# Notebook: a nanobody on an Hsp90 ATPase activator homolog 1-like protein

## The starting design and how it sat

The target was an Activator of Hsp90 ATPase homolog 1-like protein from Micromonospora, possibly one domain of it. The binder was a nanobody of 122 residues. Every structure here, and every rise, fall or tie in binding, was computed, not measured. Residue numbers simply run in sequence along each chain.

Target sequence: MLHMWDENLVGLWDSGPYDYGVMESSWICLRGDGTGWSAWANAAGGASLSQLTWICPHEGQVELRYTWTASGTGSPGAPPALTEVDEEGPDDTLVRTTFAVSMDMPSIGGPPVMTLHFEESVECSHRYGLLTREADHLLARSRQEQGSPSAP

Starting binder sequence: QVQLQESGGGLVQAGGSLRLSCAASGNLDNITITGWYRQAPGKERELVAGISSSGGTYYADSVKGRFTISRDNAKNTVYLQMNSLKPEDTAVYYCAVAQRSSRRTFNSKYYWGQGTQVTVSS

Modelled complex:
Amino acid sequence: MLHMWDENLVGLWDSGPYDYGVMESSWICLRGDGTGWSAWANAAGGASLSQLTWICPHEGQVELRYTWTASGTGSPGAPPALTEVDEEGPDDTLVRTTFAVSMDMPSIGGPPVMTLHFEESVECSHRYGLLTREADHLLARSRQEQGSPSAP
Amino acid sequence: QVQLQESGGGLVQAGGSLRLSCAASGNLDNITITGWYRQAPGKERELVAGISSSGGTYYADSVKGRFTISRDNAKNTVYLQMNSLKPEDTAVYYCAVAQRSSRRTFNSKYYWGQGTQVTVSS
Repeated sequence: MLHMWDENLVGLWDSGPYDYGVMESSWICLRGDGTGWSAWANAAGGASLSQLTWICPHEGQVELRYTWTASGTGSPGAPPALTEVDEEGPDDTLVRTTFAVSMDMPSIGGPPVMTLHFEESVECSHRYGLLTREADHLLARSRQEQGSPSAP
Repeated sequence: QVQLQESGGGLVQAGGSLRLSCAASGNLDNITITGWYRQAPGKERELVAGISSSGGTYYADSVKGRFTISRDNAKNTVYLQMNSLKPEDTAVYYCAVAQRSSRRTFNSKYYWGQGTQVTVSS
């Protein structure tokens, strides 16, 4: 049985609007086909990129299944690109959480932004602002050249 | 739990130097970055320098070329060497770490020192 993807989750989501006073940022990209990626970076160049799949088993619930993770040093930019890989390999992490999507006021100031709220944090944050719904169009951390595993 | 103890602050004339130290103790597993923040009266706290577990560094533009962050793993101590100090560098300086309970946990926990005063007179 196929599970429906909640279209409200499709997009590139950025913790940046909520990163007041912290040393870390994270991104979650969820595509309409149930694939995606996530990234984490700290101010001093530590970074991680992961591939994942996702489903919504019930309304307001999401499961993220990590499949591959690479970590090391990232270039400047948001989201990061890995310039040096210290570790990489298969990942079987499963994250389940409830979520809500609403317009909210960023902690860094500025106009309201569409915000994804997780009950359990995902990567570095409970809250993510929407950058774009065009997830399939992204210059992507999910492309094979950006820390994805090599074929044997 | 991580405990952080800052030291090395004080009064110095403009153009002088100070070295701040941040000694860490407790459970130090999975610290991803150690940073130095500063807060001047009436201003927001700002990150001025950071060092990742892999050795990468960050400097705010206002301190680049004057401040150097470094780490002594044998002593679990992070240093901030501050050269060419200006009155604008006057602030309370705080050491902070971000620690994950494992590689894949939900949020980093932040731990903070008590702060050390740096005063730069003209």

In the starting model, all three CDR loops and part of the framework met the target. In CDR1, the binder's Thr32 lay against the target's Trp40, and Ile33 sat among the target's Met23, Asn42 and Ala44. In CDR2, Ser52 and Tyr58 covered the small target residues Ala43 and Ala44. The framework residues Tyr37, Glu44 and Leu47 reached the target's Tyr20, Gly21 and Met23. CDR3 supplied Arg100 against Trp40, Arg103 in a salt bridge with Glu87, Asn107 against Ser121, Ser108 hydrogen-bonded to Glu24, and Tyr110 beside Met23 and Glu24.

## CDR3 along the target's 121–126 loop

The first variant combined p.Ser102Arg, p.Phe106Val and p.Asn107Thr. Ser102 had no lasting contact with the target, Phe106 only skimmed its Val95 and 121–124 stretch, and Asn107 rested against its Ser121. The p.Ser102Arg, p.Phe106Val, p.Asn107Thr variant was thought to leave this binder better able to bind the target, and it became the current lead. In the new model, Val106 made a backbone hydrogen bond to the target's Ser121, Thr107 moved against Cys124, and the binder's Arg100 gained a salt bridge with Glu123. Arg103 lost its salt bridge with Glu87, and Arg102 touched nothing steadily. Valine's smaller bulk may have let the loop settle closer, though the three replacements were not separated.

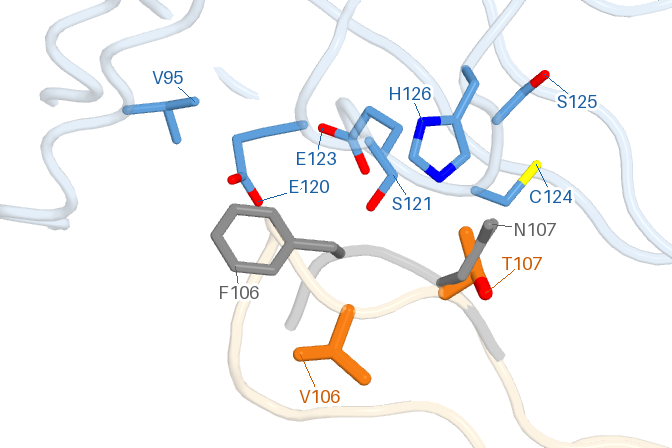
Close-up of p.Phe106Val and p.Asn107Thr, with the old side chains gray, the new ones orange and the target's residues blue, including Ser121, Glu123 and Cys124. The close-ups each come from a single predicted structure, whose polar contacts are dashed; the description keeps to bonds found in a majority of the models.

The next variant carried p.Arg100Val, p.Thr105Leu and p.Thr107Leu. In the current lead, Arg100 lay on the target's Trp40 and paired with Glu123, Thr105 sat by Val95 and Glu120 with a backbone hydrogen bond to Ser121, and Thr107 rested on Cys124. The p.Arg100Val, p.Thr105Leu, p.Thr107Leu variant, set against the current lead, was predicted to be a much weaker binder of the target, so the lead stood. The model could not settle on a reliable placement, leaving no new contacts to read. One plausible factor is that valine has no charge to offer Glu123, but the leucines may have contributed too.

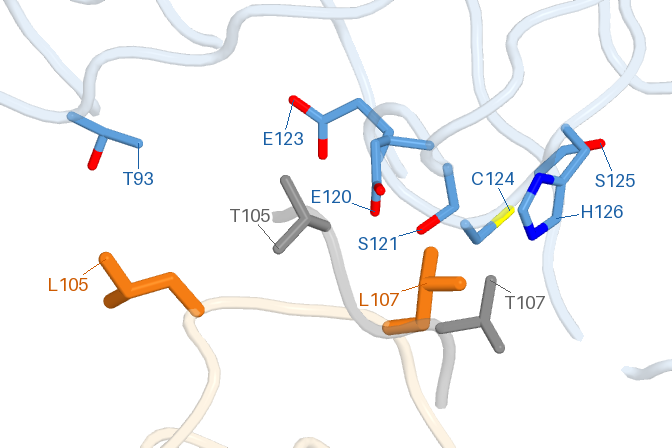
Close-up of p.Thr107Leu and p.Thr105Leu, laid onto the earlier design's pose, near the target's Glu120, Ser121 and Cys124.

## CDR2 and CDR1 beside the alanines and Trp40

Another variant joined p.Ser52Arg and p.Tyr58Asn in CDR2 with p.Tyr110Asp in CDR3. Ser52 touched the target's Ala44, and Tyr58 covered Ala43 and Ala44. Tyr110 lay against Val22 and Met23, and its side chain hydrogen-bonded to Met23's backbone and to Glu24. p.Ser52Arg, p.Tyr58Asn and p.Tyr110Asp on the binder: predicted binding far down vs. the current lead, which was kept. No dependable pose emerged. Aspartate would have put a negative charge near the target's Glu24 in place of an aromatic ring, a likely penalty, although the CDR2 replacements cannot be cleared of blame.

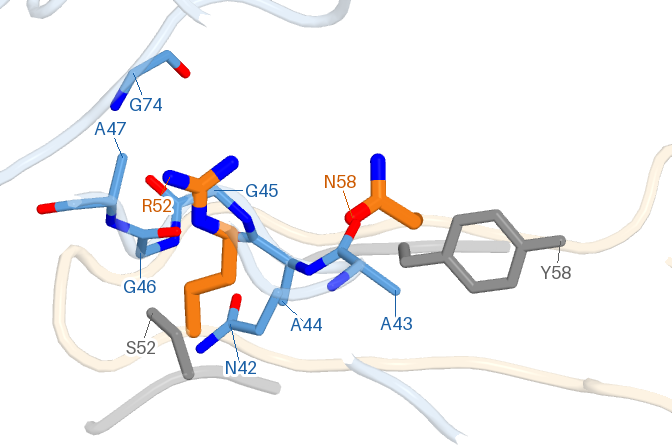
Close-up of p.Ser52Arg and p.Tyr58Asn, laid onto the earlier design's pose, near the target's Ala43 and Ala44.

Then came p.Thr32Glu in CDR1 with p.Gly56Glu in CDR2. Thr32 rested on the target's Trp40 and made a backbone hydrogen bond to Asn42, while Gly56 came only loosely near Ala44. On the matter of p.Thr32Glu with p.Gly56Glu, predicted binding suffered badly, and the lead was unchanged. Again the interface could not be modelled with confidence. Both replacements set a negative charge by target residues, Trp40 and Ala44, that carry none to balance it, which may have hurt.

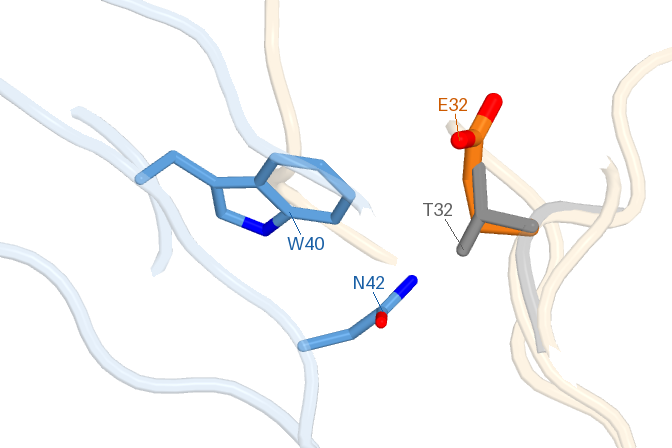
Close-up of p.Thr32Glu, laid onto the earlier design's pose, near the target's Trp40 and Asn42.

## The middle of CDR3, near Glu24

This variant paired p.Arg103Ser with p.Ser108Thr. Arg103 no longer had a lasting partner on the target, and Ser108 hydrogen-bonded to Glu24. The p.Arg103Ser, p.Ser108Thr variant was thought to leave this binder better able to bind the target, and it was carried forward as the current lead. Thr108 kept the hydrogen bond to Glu24, lay against that residue as well, and shared a backbone-to-backbone hydrogen bond with Cys124. Ser103 came only loosely near Thr93 and Val95. Elsewhere, the binder's Arg100 gained a salt bridge with Glu24, while Thr105 and Val106 lost backbone hydrogen bonds to Ser121. Threonine's extra methyl group probably gave it more surface to rest on Glu24, but the share owed to each replacement is unknown.

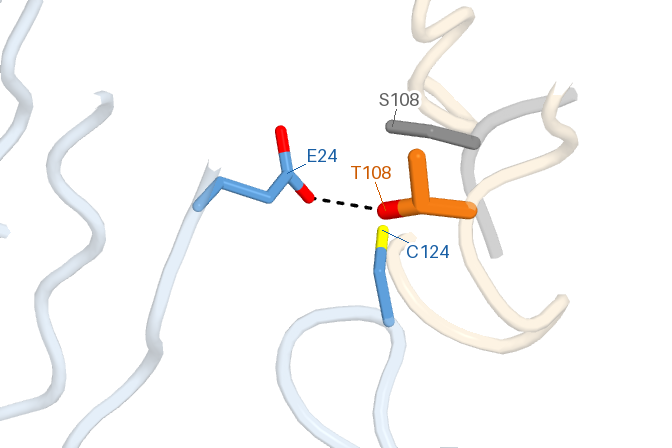
Close-up of p.Ser108Thr, with the target's Glu24 and Cys124.

## Tyr58 and its companions

The first variant here held p.Tyr58His and p.Arg100Met. Tyr58 covered the target's Ala43 and Ala44. Arg100 now lay among Glu24, Trp40 and Cys124, with salt bridges to Glu24 and Glu123 and a side-chain hydrogen bond to Glu123's backbone. The p.Tyr58His, p.Arg100Met variant, set against the current lead, was predicted to be a far weaker binder of the target, and it was dropped. Its pose was too uncertain to interpret. Methionine cannot form salt bridges with the two glutamates, which is a likely part of the loss.

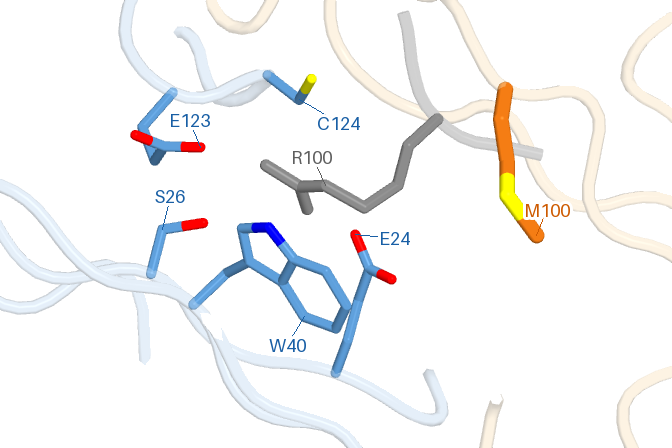
Close-up of p.Arg100Met, laid onto the earlier design's pose, near the target's Glu24, Trp40 and Glu123.

Next were p.Ser52Lys, p.Tyr58Arg and p.Thr105Asn. Ser52 touched the target's Ala44, Tyr58 covered Ala43 and Ala44, and Thr105 lay on Val95 with a backbone-to-backbone hydrogen bond to Ser121. p.Ser52Lys, p.Tyr58Arg and p.Thr105Asn on the binder: expected binding sharply down vs. the current lead, which remained in place. No trustworthy set of contacts came out. Long, charged side chains probably suited the small, nonpolar alanines poorly, though p.Thr105Asn was changed at the same time.

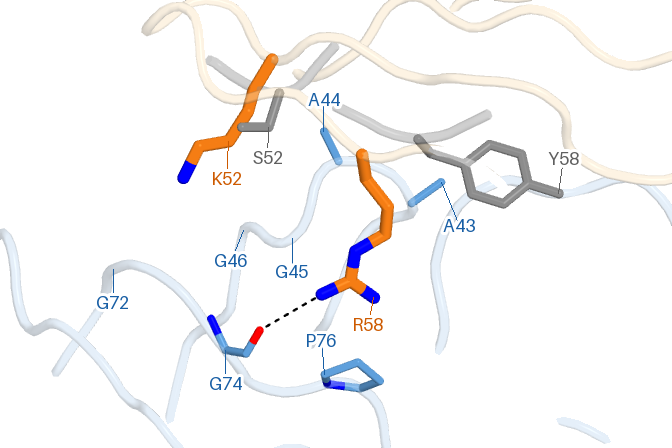
Close-up of p.Tyr58Arg and p.Ser52Lys, near the target's Ala43 and Ala44.

Position 58 was also tried with p.Tyr58Trp, alongside p.Ala98Thr in CDR3. Tyr58 had the same two alanine contacts, and Ala98 sat loosely near the target's Met23 and Glu24. On the matter of p.Tyr58Trp with p.Ala98Thr, predicted binding suffered heavily, and the lead was retained. Trp58 kept Ala43 but lost Ala44, as did the neighboring Ser52. Thr98 gained contact with Met23 and a hydrogen bond to Glu24, while Thr108 lost its own. Tryptophan's greater size may have disturbed the fit over the alanines, but the contacts do not fully explain so large a drop.

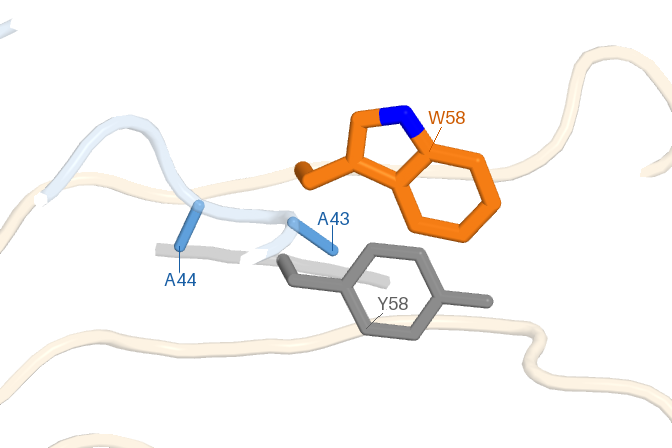
Close-up of p.Tyr58Trp, with the target's Ala43 and Ala44.

## Position 107 beside His126

A single replacement followed, p.Thr107Asp. Thr107 made a backbone hydrogen bond to the target's Ser121, and its side chain hydrogen-bonded to Ser121 and His126. The p.Thr107Asp variant was thought to leave this binder better able to bind the target, and it became the current lead. Asp107 preserved those bonds, added a side-chain hydrogen bond to His126's backbone, and lay against Ser125 and His126. Thr108 lost its side-chain contacts with Glu24, while Thr32 gained a hydrogen bond to it. Aspartate's charged, strongly polar group probably suited this polar corner better than threonine's hydroxyl.

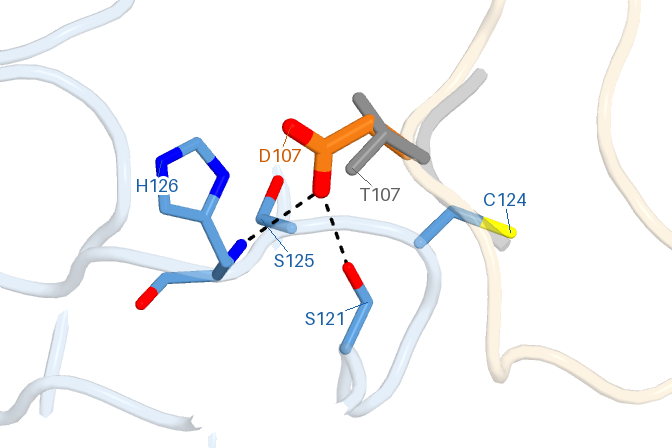
Close-up of p.Thr107Asp, with the target's Ser121, Ser125 and His126.

The next variant joined p.Gly50Val in CDR2 to p.Asp107Gly in CDR3. Gly50 came only distantly near the target's Ala44, while Asp107 held the network with Ser121, Ser125 and His126 just described. The p.Gly50Val, p.Asp107Gly variant, set against the current lead, was predicted to be a much weaker binder of the target, and the lead was kept. The binding pose was not resolved reliably. Glycine has no side chain with which to replace aspartate's hydrogen bonds, a probable cost, but the added bulk at position 50 was not tested alone.

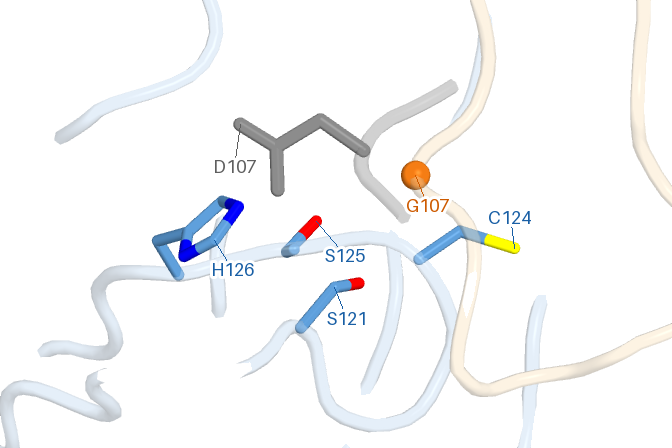
Close-up of p.Asp107Gly, near the target's Ser121, Ser125 and His126.

## Further along CDR3, positions 96 to 107

Here p.Ser103Thr was made alone. Ser103 lay only loosely near the target's Thr93 and Val95. p.Ser103Thr on the binder: predicted binding flat vs. the current lead, which was not replaced. Thr103 sat just as loosely by the same two residues. Thr108 regained a hydrogen bond to Glu24, and Ile33 lost its contact there. With no firm partner at position 103, one more methyl group probably had little to act on.

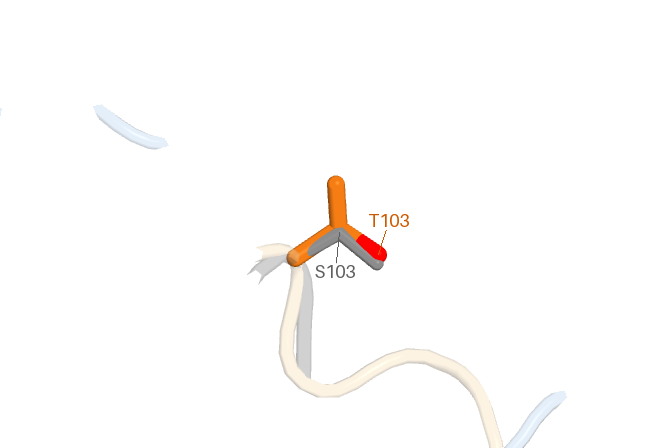
Close-up of p.Ser103Thr, with no target residue close enough to be drawn.

The following variant held p.Ala96Gly, p.Arg100Gln and p.Asp107Val. Ala96 was only faintly near the target's Met23. Arg100 bridged Glu24 and Glu123 beside Trp40, and Asp107 bonded to Ser121 and His126. On the matter of p.Ala96Gly, p.Arg100Gln and p.Asp107Val, predicted binding suffered greatly, and the lead stayed. Its interface could not be assigned with confidence. Glutamine is polar but uncharged, and valine's side chain cannot hydrogen-bond, so both losses may have counted.

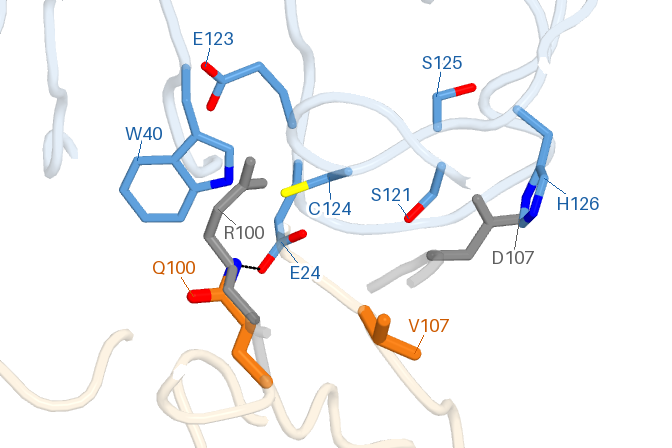
Close-up of p.Arg100Gln and p.Asp107Val, near the target's Glu24, Glu123 and His126.

## CDR1 and CDR3 around Glu24 and Trp40

p.Thr32Lys was combined with p.Val106Gly. Thr32 hydrogen-bonded to the target's Glu24, rested on Trp40 and made a backbone hydrogen bond to Asn42. Val106 lay loosely near Ser121 and Cys124. The p.Thr32Lys, p.Val106Gly variant was thought to leave this binder far less able to bind the target, so it was not carried forward. Lys32 kept Trp40 and Asn42 but lost the bond to Glu24, and Gly106 remained loosely placed. Arg100 also lost its hydrogen bond to Glu123's backbone. These changes are modest, and the contacts do not account for the size of the fall.

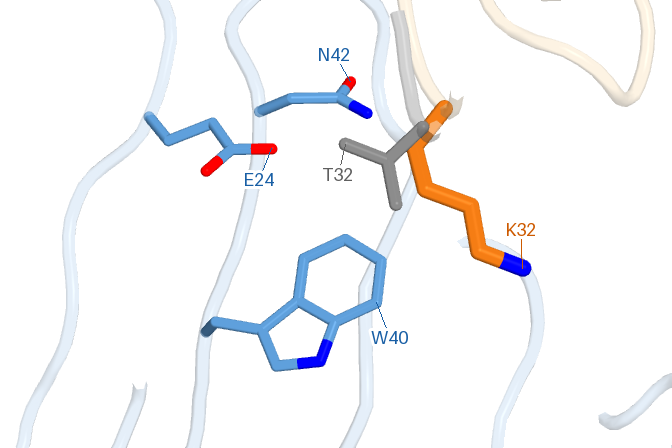
Close-up of p.Thr32Lys, with the target's Glu24, Trp40 and Asn42.

Another variant brought together p.Tyr58Ile and p.Arg100Val. Tyr58 covered the target's Ala43 and Ala44, and Arg100 held its salt bridges with Glu24 and Glu123. The p.Tyr58Ile, p.Arg100Val variant, set against the current lead, was computed to be a far weaker binder of the target, and the lead was untouched. No clear pose was recovered. Losing the positive charge between two glutamates was probably costly, while isoleucine also removed the aromatic ring over the alanines.

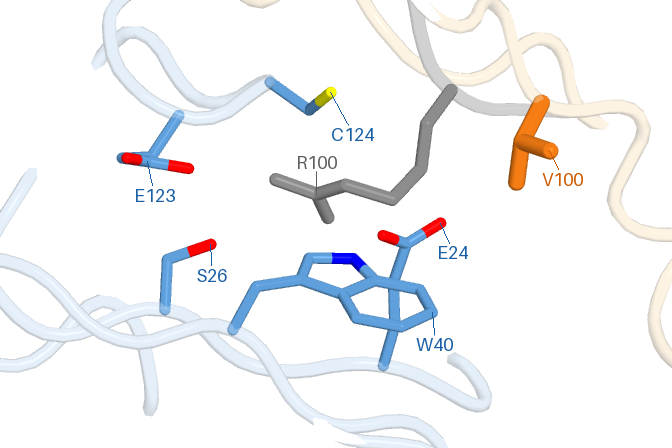
Close-up of p.Arg100Val, near the target's Glu24, Trp40 and Glu123.

The last variant placed p.Asp107His next to p.Thr108Phe. Asp107 bonded to the target's Ser121 and His126, and Thr108 shared a backbone-to-backbone hydrogen bond with Cys124. p.Asp107His and p.Thr108Phe on the binder: predicted binding steeply down vs. the current lead, which therefore survived. The modelled placement was again unreliable. Histidine lacks aspartate's negative charge and phenylalanine is much bulkier than threonine; either change could have upset this closely packed stretch.

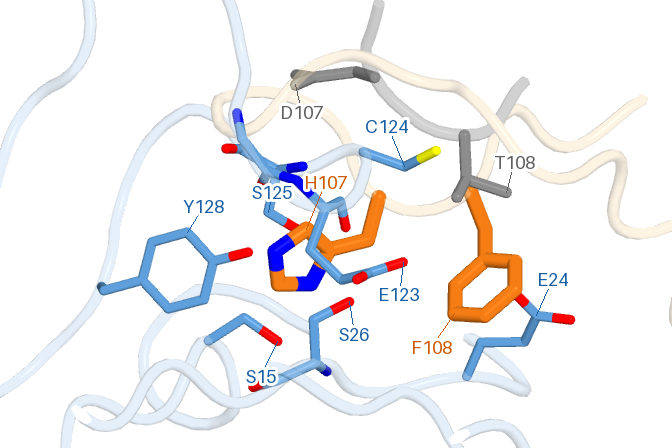
Close-up of p.Asp107His and p.Thr108Phe, laid onto the earlier design's pose, near the target's Glu24, Cys124 and Ser125.

## The final design

The best design overall was the lead set by p.Thr107Asp. It differed from the start by p.Ser102Arg, p.Arg103Ser, p.Phe106Val, p.Asn107Asp and p.Ser108Thr, and was predicted to bind far better than the start, with a confidently modelled interface.

Final binder sequence: QVQLQESGGGLVQAGGSLRLSCAASGNLDNITITGWYRQAPGKERELVAGISSSGGTYYADSVKGRFTISRDNAKNTVYLQMNSLKPEDTAVYYCAVAQRSRSRTVDTKYYWGQGTQVTVSS

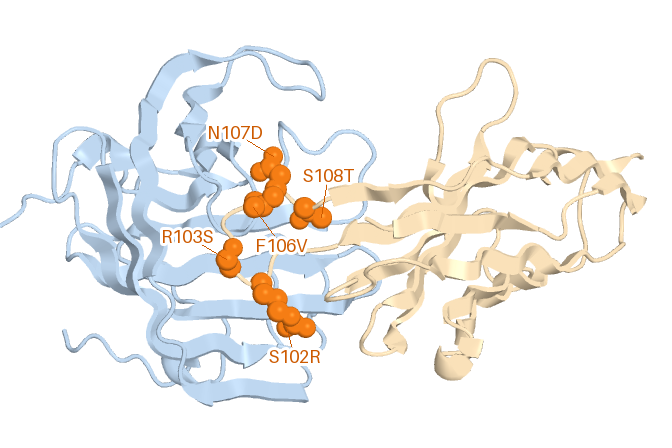
The whole final complex, with the target pale blue, the binder pale orange and the side chains that differ from the start shown as orange spheres.

## What this target wants from a binder

The predictions favored a positive charge at binder position 100, where arginine reached the target's Glu24 and Glu123 beside Trp40. Valine, methionine and glutamine all appeared in much weaker variants, though always with other replacements. Arg104, never varied, played a similar part in the final model, with salt bridges to Asp91 and Glu123.

At position 107, the predictions favored a small, negatively charged side chain facing the target's Ser121 and His126. The gain from threonine to aspartate was isolated; the failures of glycine, valine and histidine were not.

Over the target's Ala43 and Ala44, tyrosine at position 58 was the safest choice. Asparagine, histidine, arginine, tryptophan and isoleucine all came with large predicted losses, again in company. Small serine at position 52 was also best left alone, since arginine and lysine there fared no better.

Threonine at position 32 suited Trp40, Asn42 and Glu24, and neither charged replacement helped. Tyr110 was worth keeping for Met23 and Glu24. Threonine at position 108 was compatible with the best design, while position 103 tolerated either serine or threonine. Overall, the predictions advise against removing charge from Arg100 or Asp107, or placing long charged side chains over the alanines.